A binder for this site on the EthD domain-containing protein from Botrytis faced a mixed chemical problem. The surface combined exposed nonpolar side chains, a glycine-rich stretch with accessible backbone, and scattered polar and charged groups, all to be met by a 65-residue helical minibinder.

Target: MSPQLEKVLKLTSFRYKRPEYSDKEFHDFCTDHGLKAAKIQQRHGALKIAQYHTPPACKKLLTDMIPFALQPGWALEEHDLMVQVWVRTTNDMAAIFTDPEFQMLVGGSTPEVQDKAHITAGWEEVFVEDNKIVECPFPPYEERSAVGAGSALFGLDKIAEGTKI

Starting binder: MEELEELMFEAHESGSPEVALLAGQFYFAFNQAKNRGDYEKAEEILERAIKILRKLLKEVEEAQQ

Folding the sequences together gives this model.
């Protein structure tokens, strides 16, 4: 039986190592921190959670072993870690971000990690899995781009006025 | 600080995702200011957070009666 692919909302955050820490210190911290966060995210229905670790040694693999993958005008990304979360809807993400245990874990003191972060949301299309072409009809852009939308994310700009610095 | 953390749990228990998200935003902003050494700003954020969250939680509680 081939697995059924489900179209789900994917969020990715990009994180950066503070220069005071070694790559080992940062990446070991990220793994430990991610295991703690995963329990909270799982109880709110996260389907998959993954970390993609991109330290200088791995970026050097790109330049030393597969330099042809860096085409003219392309650049190496500067982030040290991507945290990837798959959920069914924006309501599941709201449940995660409203959980005070998650807020304290992620928003608390993390001296290995810069405060700077970048975040994306979107959907994932899989064309090959386990060396097999995935047979995926793709609906029009308008249907694909509506992935995971729920009821939750609303007038935060008005509520957040009190947080202006 | 313990007061803000306590309000974060109260915000979650209130059933208002808006207030719970705002509480988390205050927590993030407070710790970011503290991490960069801007302790005056961190204290300002904390005082504002407590005042605003208490007001909002009271309003949510009253709306549920």
């Amino acid at each position: 039986m081939s697995p059924q692919l489900e179209k789900v909302l994917k969020l990715t955050s990009f994180r950066y190592k503070r220069p005071e820490y070694s790559d080992k210190e940062f990446h070991d911290f990220c793994t430990d921190h991610g295991l703690k966060a995963a329990k909270i995210q799982q109880r709110h229905g996260a389907l998959k959670i993954a970390q993609y670790h991109t330290p200088p040694a791995c970026k050097k693999l790109l330049t030393d072993m597969i330099p042809f993958a860096l085409q003219p005008g392309w650049a190496l990304e500067e982030h040290d870690l991507m945290v990837q979360v798959w959920v069914r809807t924006t309501n599941d993400m709201a449940a995660i971000f409203t959980d005070p245990e998650f807020q304290m874990l992620v928003g608390g003191s993390t001296p290995e990690v810069q405060d700077k972060a970048h975040i994306t949301a979107g959907w994932e299309e899989v064309f090959v899995e386990d060396n097999k072409i995935v047979e995926c009809p793709f609906p029009p852009y308008e249907e694909r781009s509506a992935v995971g939308a729920g009821s939750a994310l609303f007038g935060l700009d008005k509520i957040a006025e009190g947080t202006k610095i | 600080m313990e007061e803000l953390e306590e309000l974060m749990f109260e915000a979650h228990e209130s059933g208002s995702p808006e207030v719970a998200l705002l509480a988390g935003q205050f927590y993030f902003a407070f710790n970011q200011a503290k991490n960069r050494g801007d302790y005056e700003k961190a204290e300002e954020i904390l005082e504002r957070a407590i005042k605003i969250l208490r007001k909002l939680l009271k309003e949510v509680e009253e709306a549920q009666q």

All structures and outcomes here were computed with a structural model, and none was verified by measurement. Each variant was made from the best design so far, called the reference, and compared with it. Mutations are always in the binder.

## Variant 1: P17→V, N35→D

In helix 2, P17 grazed the target's T98, and N35 lay loosely against target R18 and D115. The variant was predicted to bind better and became the reference, carrying both mutations forward. V17 brushed target A94, T98 and F154, while D35 hydrogen-bonded to S109 and the backbone of T110. A carboxylate suits such hydrogen-bond donors, but neither mutation was tested alone.

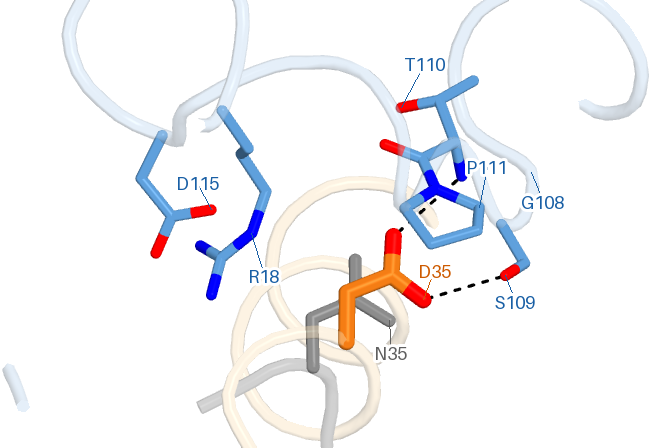
N35→D near target R18, S109, T110 and D115, with the old side chain gray, the new one orange and target residues blue. These views use one predicted model apiece and draw its polar contacts as dashes; some don't hold up in repeat predictions, and the text doesn't count them.

## Variant 2: D35→R

D35 held the target loop at S109 and T110. Reversing its charge was predicted to be tolerated, with no gain, so the reference stayed. R35 hydrogen-bonded to target T110 and V113 and formed a salt bridge with D115. However, it approached the positive target R18, and binder R36 lost its own bridge to D115, so gains and losses may have cancelled.

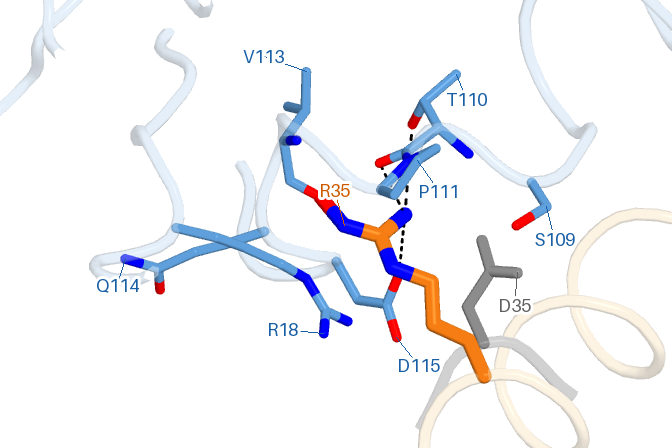
D35→R among target R18, T110, V113 and D115.

## Variant 3: L21→E, Q32→E

On helix 2, L21 rested on target F97 and T98, and Q32 on target D115. This variant ranked far worse, and the model could not place it reliably. Either mutation could be responsible, since one put a charge against an aromatic ring and the other set an acid beside an acid.

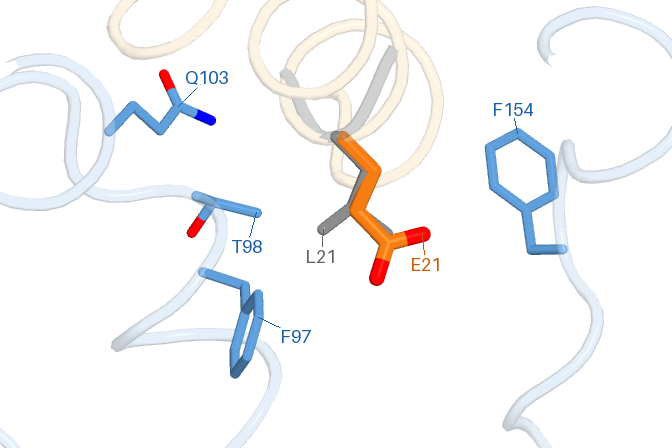
L21→E overlaid on the reference pose, near target F97 and T98.

## Variant 4: E5→A, F9→H, A29→R, Q32→D

In helix 1, E5 touched target M104, and F9 covered P100 and M104. In helix 2, A29 grazed target T163 and Q32 met D115. Together the mutations were expected to reduce affinity sharply. No dependable binding mode emerged. Weaker nonpolar packing and another acid facing D115 were plausible but inseparable causes.

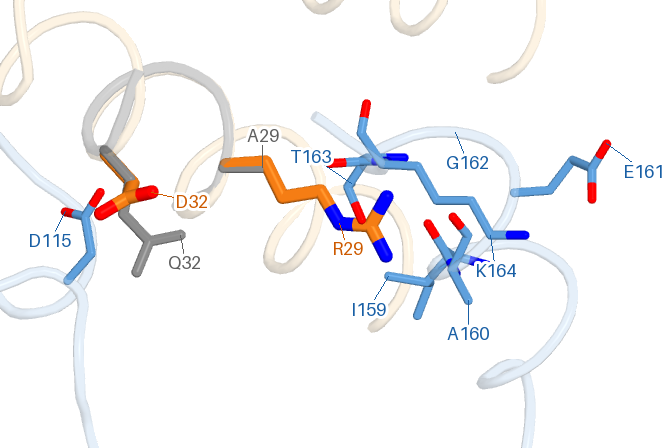
A29→R and Q32→D overlaid on the reference pose, near target D115 and T163.

## Variant 5: I45→S

I45, in helix 3, had no persistent target contact in the reference. With serine there, the design ranked about the same and was not kept. S45 made no lasting contact either, suggesting that this position contributed little to the interface.

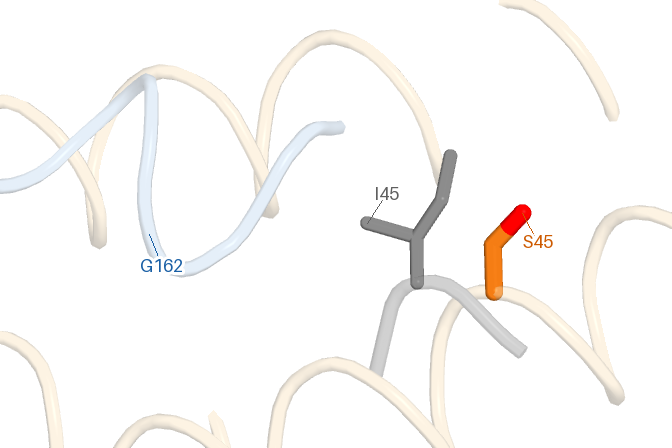
I45→S with target G162.

## Variant 6: A20→S, L21→H, F26→Q, Y27→F

These mutations all fell in helix 2. A20 touched target T98 and bonded through its backbone to Q103, while L21 lay on F97 and T98. F26 met target G162 and T163, and Y27 spanned Q103, M104, G107 and G108. The result was a far poorer predicted binder, with an uncertain placement. Making positions 21 and 26 polar may have removed important packing.

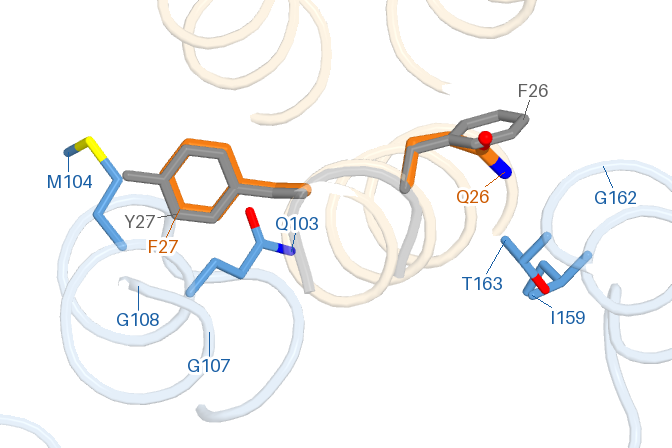
Y27→F and F26→Q overlaid on the reference pose, near target Q103, M104, G107 and T163.

## Variant 7: N31→P

N31, in helix 2, hydrogen-bonded to the backbone of target G107 and leaned on G108 and S109. Proline was predicted to be very damaging. P31 only skimmed target G107 and S109, and binder M8 and Y27 lost some packing. Proline cannot donate a hydrogen bond and distorts helices, and both effects probably mattered.

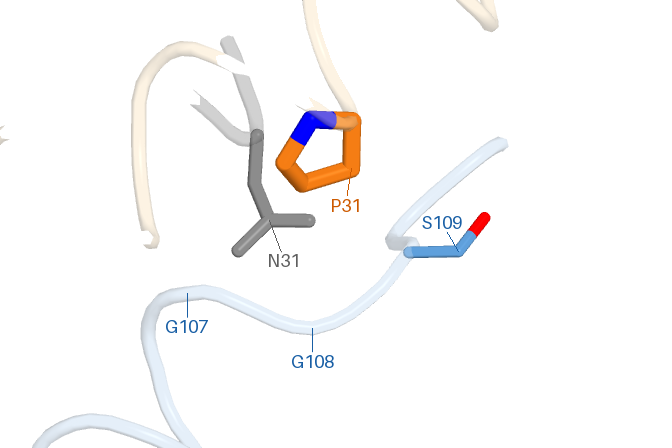
N31→P beside target G107, G108 and S109.

## Variant 8: A29→T

A29 made only glancing contact with target T163. Threonine was expected to leave affinity about unchanged, and the reference stood. The binder shifted on the target and T29 found no steady partner, so the larger side chain apparently added nothing.

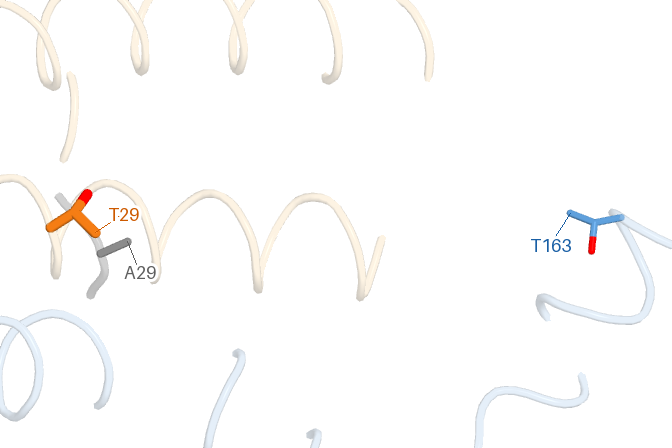
A29→T near target T163.

## Variant 9: Y27→V

The ring of Y27 stretched across target Q103, M104, G107 and G108. The valine variant was predicted to bind worse. V27 reached only G107. Glycines leave flat, open surface that a ring can cover, and valine was probably too short to do so.

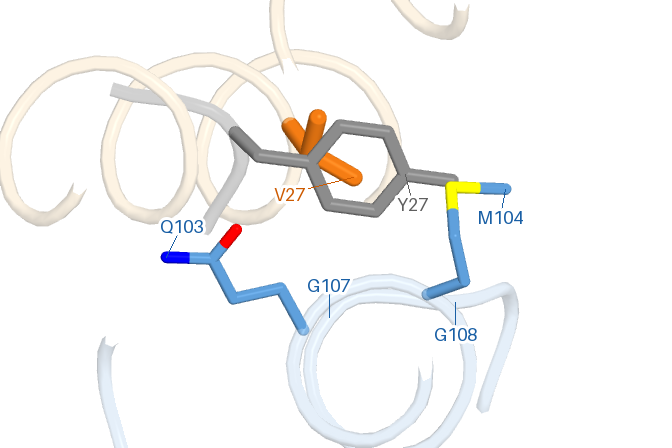
Y27→V against target Q103, M104, G107 and G108.

## Variant 10: E5→D, H12→G, E18→M, Q25→M

In helix 1, E5 touched target M104 and H12 touched P100. In helix 2, Q25 met target I159, while E18 had no steady partner. The combination ranked much worse and had no convincing docked position. Glycine removed the side chain facing P100 and may have loosened the helix, though the other mutations could have contributed.

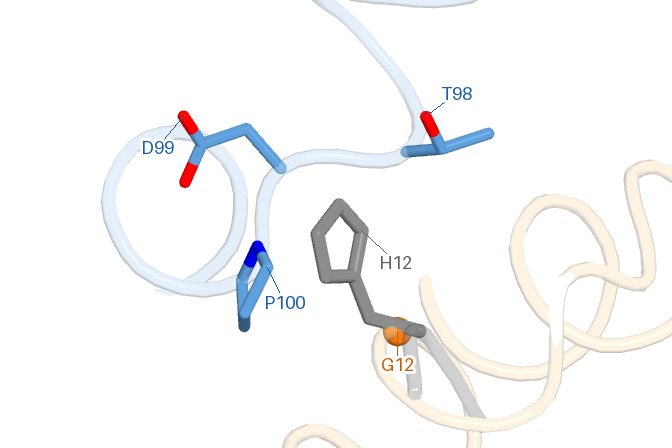
H12→G overlaid on the reference pose, near target T98, D99 and P100.

## Variant 11: M8→L

M8, in helix 1, sat against target Q103 and M104. Leucine was predicted to be advantageous, and this variant became the reference. L8 kept the same partners, so the contacts did not explain the gain. Leucine is less flexible than methionine and may have presented a better-defined nonpolar surface.

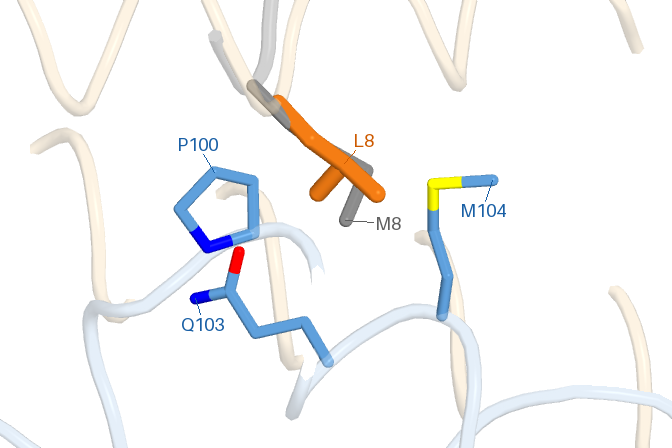
M8→L beside target P100, Q103 and M104.

## Variant 12: M1→Q, F9→Y

M1, at the binder's N-terminus, had no steady target contact, whereas F9 covered target P100 and M104. The pair was predicted to bind about as well as the reference and was not adopted. Q1 stayed free and Y9 retained both partners, suggesting that the ring did the work with or without a hydroxyl.

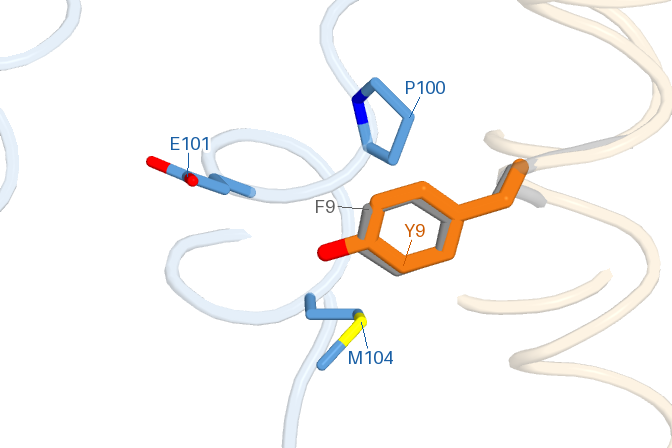
F9→Y near target P100, E101 and M104.

## Variant 13: L21→P

L21 lay against target F97 and T98. Proline here gave a much poorer predicted binder that the model could not dock with confidence. Every substitution at this position had accompanied a large loss, consistent with a need for leucine's nonpolar bulk, although proline might also have disrupted helix 2.

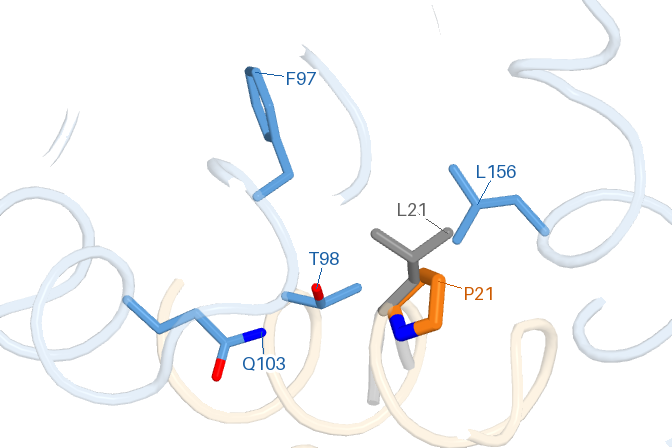
L21→P overlaid on the reference pose, near target F97, T98 and Q103.

## Variant 14: L22→D, Y27→F

L22, in helix 2, contacted target I159, and Y27 covered the patch from Q103 to G108. The variant ranked level with the reference, which was retained. D22 merely brushed target T163, while F27 kept all of tyrosine's partners. The hydroxyl at 27 and the leucine at 22 both appeared dispensable.

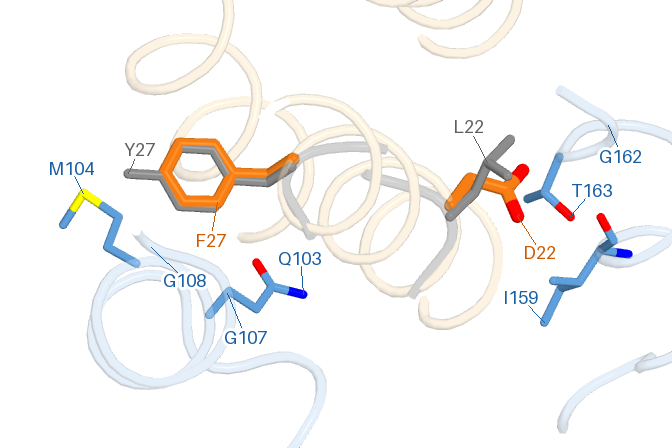
Y27→F and L22→D with target Q103, M104, G107, I159 and T163.

## Variant 15: L8→E, E18→I

L8 rested on target Q103 and M104, and in this reference E18 lay against F154 and I159. A large drop in affinity was expected, and no reliable complex was obtained. Pressing a charge against the target's methionine seemed the likelier cause, but E18→I could not be excluded.

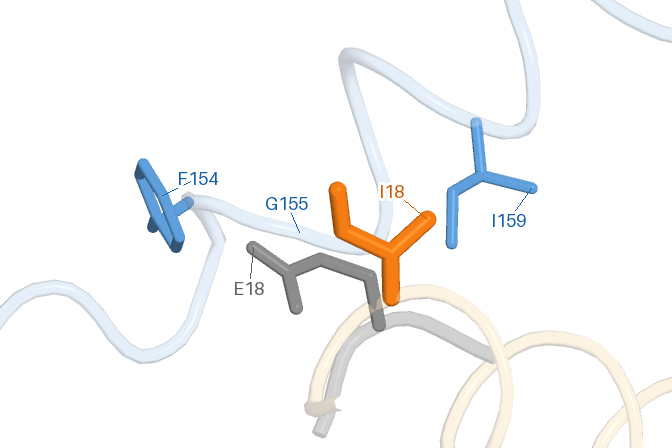
E18→I overlaid on the reference pose, near target F154 and I159.

## Variant 16: N31→L, D35→A

N31 hydrogen-bonded to the backbone of target G107, and D35 to S109 and the T110 backbone. This design was predicted to bind far worse. L31 still touched target G107 and G108, but A35 lost contact. Neither side chain could form hydrogen bonds, and packing alone apparently could not replace them.

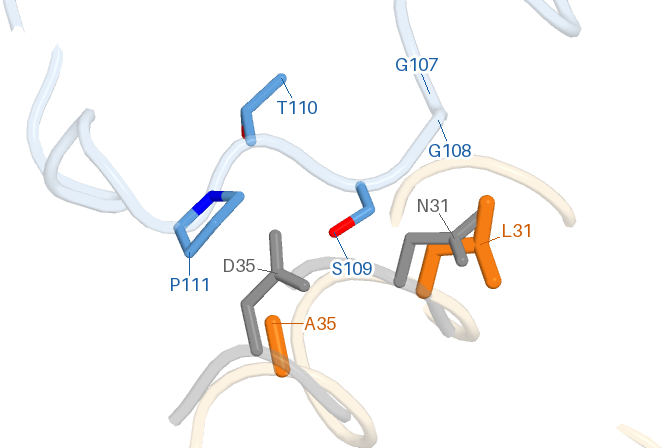
N31→L and D35→A along target G107 to P111.

## Variant 17: F9→Y, Y27→E

F9 lay on target P100 and M104, and Y27 on Q103, M104, G107 and G108. The pair was predicted to be severely damaging, leaving the binder without a clear position. Since F9→Y had been tolerated in variant 12, suspicion fell on E27, which replaced a broad ring with a charge.

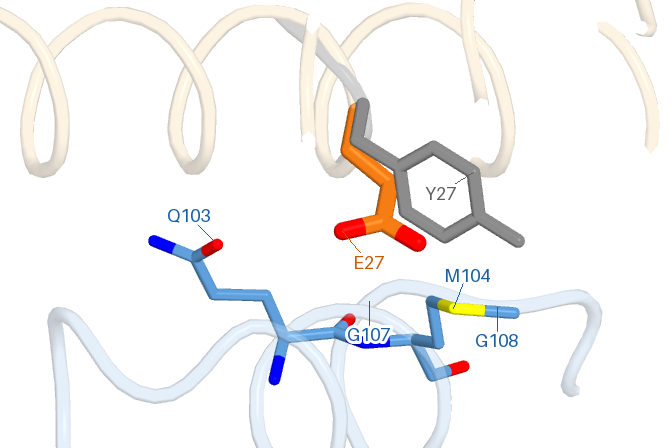
Y27→E overlaid on the reference pose, near target Q103, M104, G107 and G108.

## Variant 18: F9→Y, A20→S, F28→A, I52→T

F9 covered target P100 and M104, while A20 touched T98 and bonded through its backbone to Q103. F28, in helix 2, lay on target G107, and I52, in helix 3, had no steady partner. The variant was a better predicted binder, and all its mutations entered the reference. Y9 and S20 preserved the old contacts, A28 only grazed G107, and T52 remained free. The contacts offered no explanation, and no single mutation could be credited.

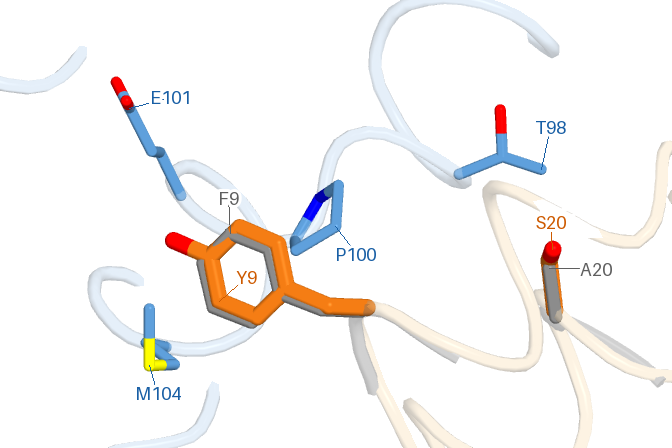
F9→Y and A20→S with target T98, P100, E101 and M104.

## Variant 19: H12→K

H12, in helix 1, hydrogen-bonded to the backbone of target T98 and rested on P100. Lysine ranked far worse, with no trustworthy placement, and was not kept. A compact ring can pack and donate a hydrogen bond at once, a combination that flexible lysine probably could not reproduce.

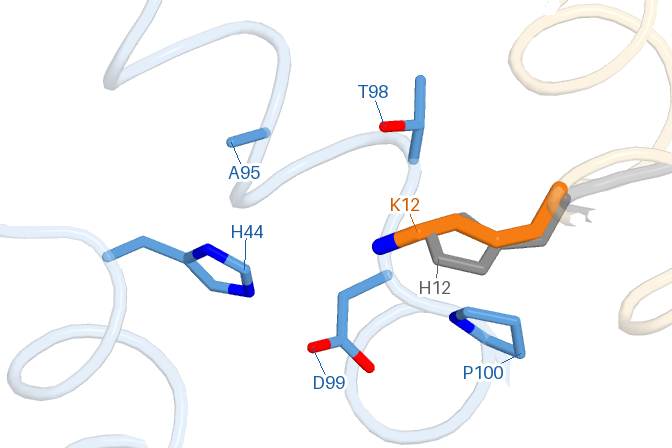
H12→K overlaid on the reference pose, near target T98, D99 and P100.

## What the predictions favored

The best design was variant 18, carrying M8→L, F9→Y, P17→V, A20→S, F28→A, N35→D and I52→T. It was predicted to bind far better than the start, with a confidently modelled interface.

Final binder: MEELEELLYEAHESGSVEVSLLAGQFYAAFNQAKDRGDYEKAEEILERAIKTLRKLLKEVEEAQQ

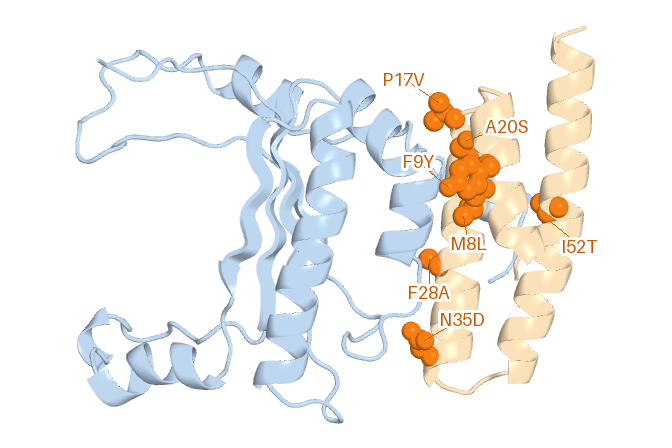
The final complex, with the target pale blue, the binder pale orange and side chains that differ from the start as orange spheres.

The predictions favored nonpolar cover for the target surface from F97 to G108. That meant leucine at binder position 8 against Q103 and M104, an aromatic ring at 9 over P100 and M104, leucine at 21 on F97 and T98, and tyrosine or phenylalanine at 27 reaching G107.

Around that patch, they favored hydrogen bonds to the target backbone: binder H12 to T98, N31 to G107, and D35 to T110, with arginine a comparable alternative at 35. Binder positions 22, 28, 29 and 45 appeared more forgiving.

Things to avoid were proline at binder position 21 or 31, a small side chain at 27, and lysine at 12. Evidence from combined mutations also argued against acids at 8, 21 and 27, an acid at 32 facing target D115, and making both 31 and 35 nonpolar.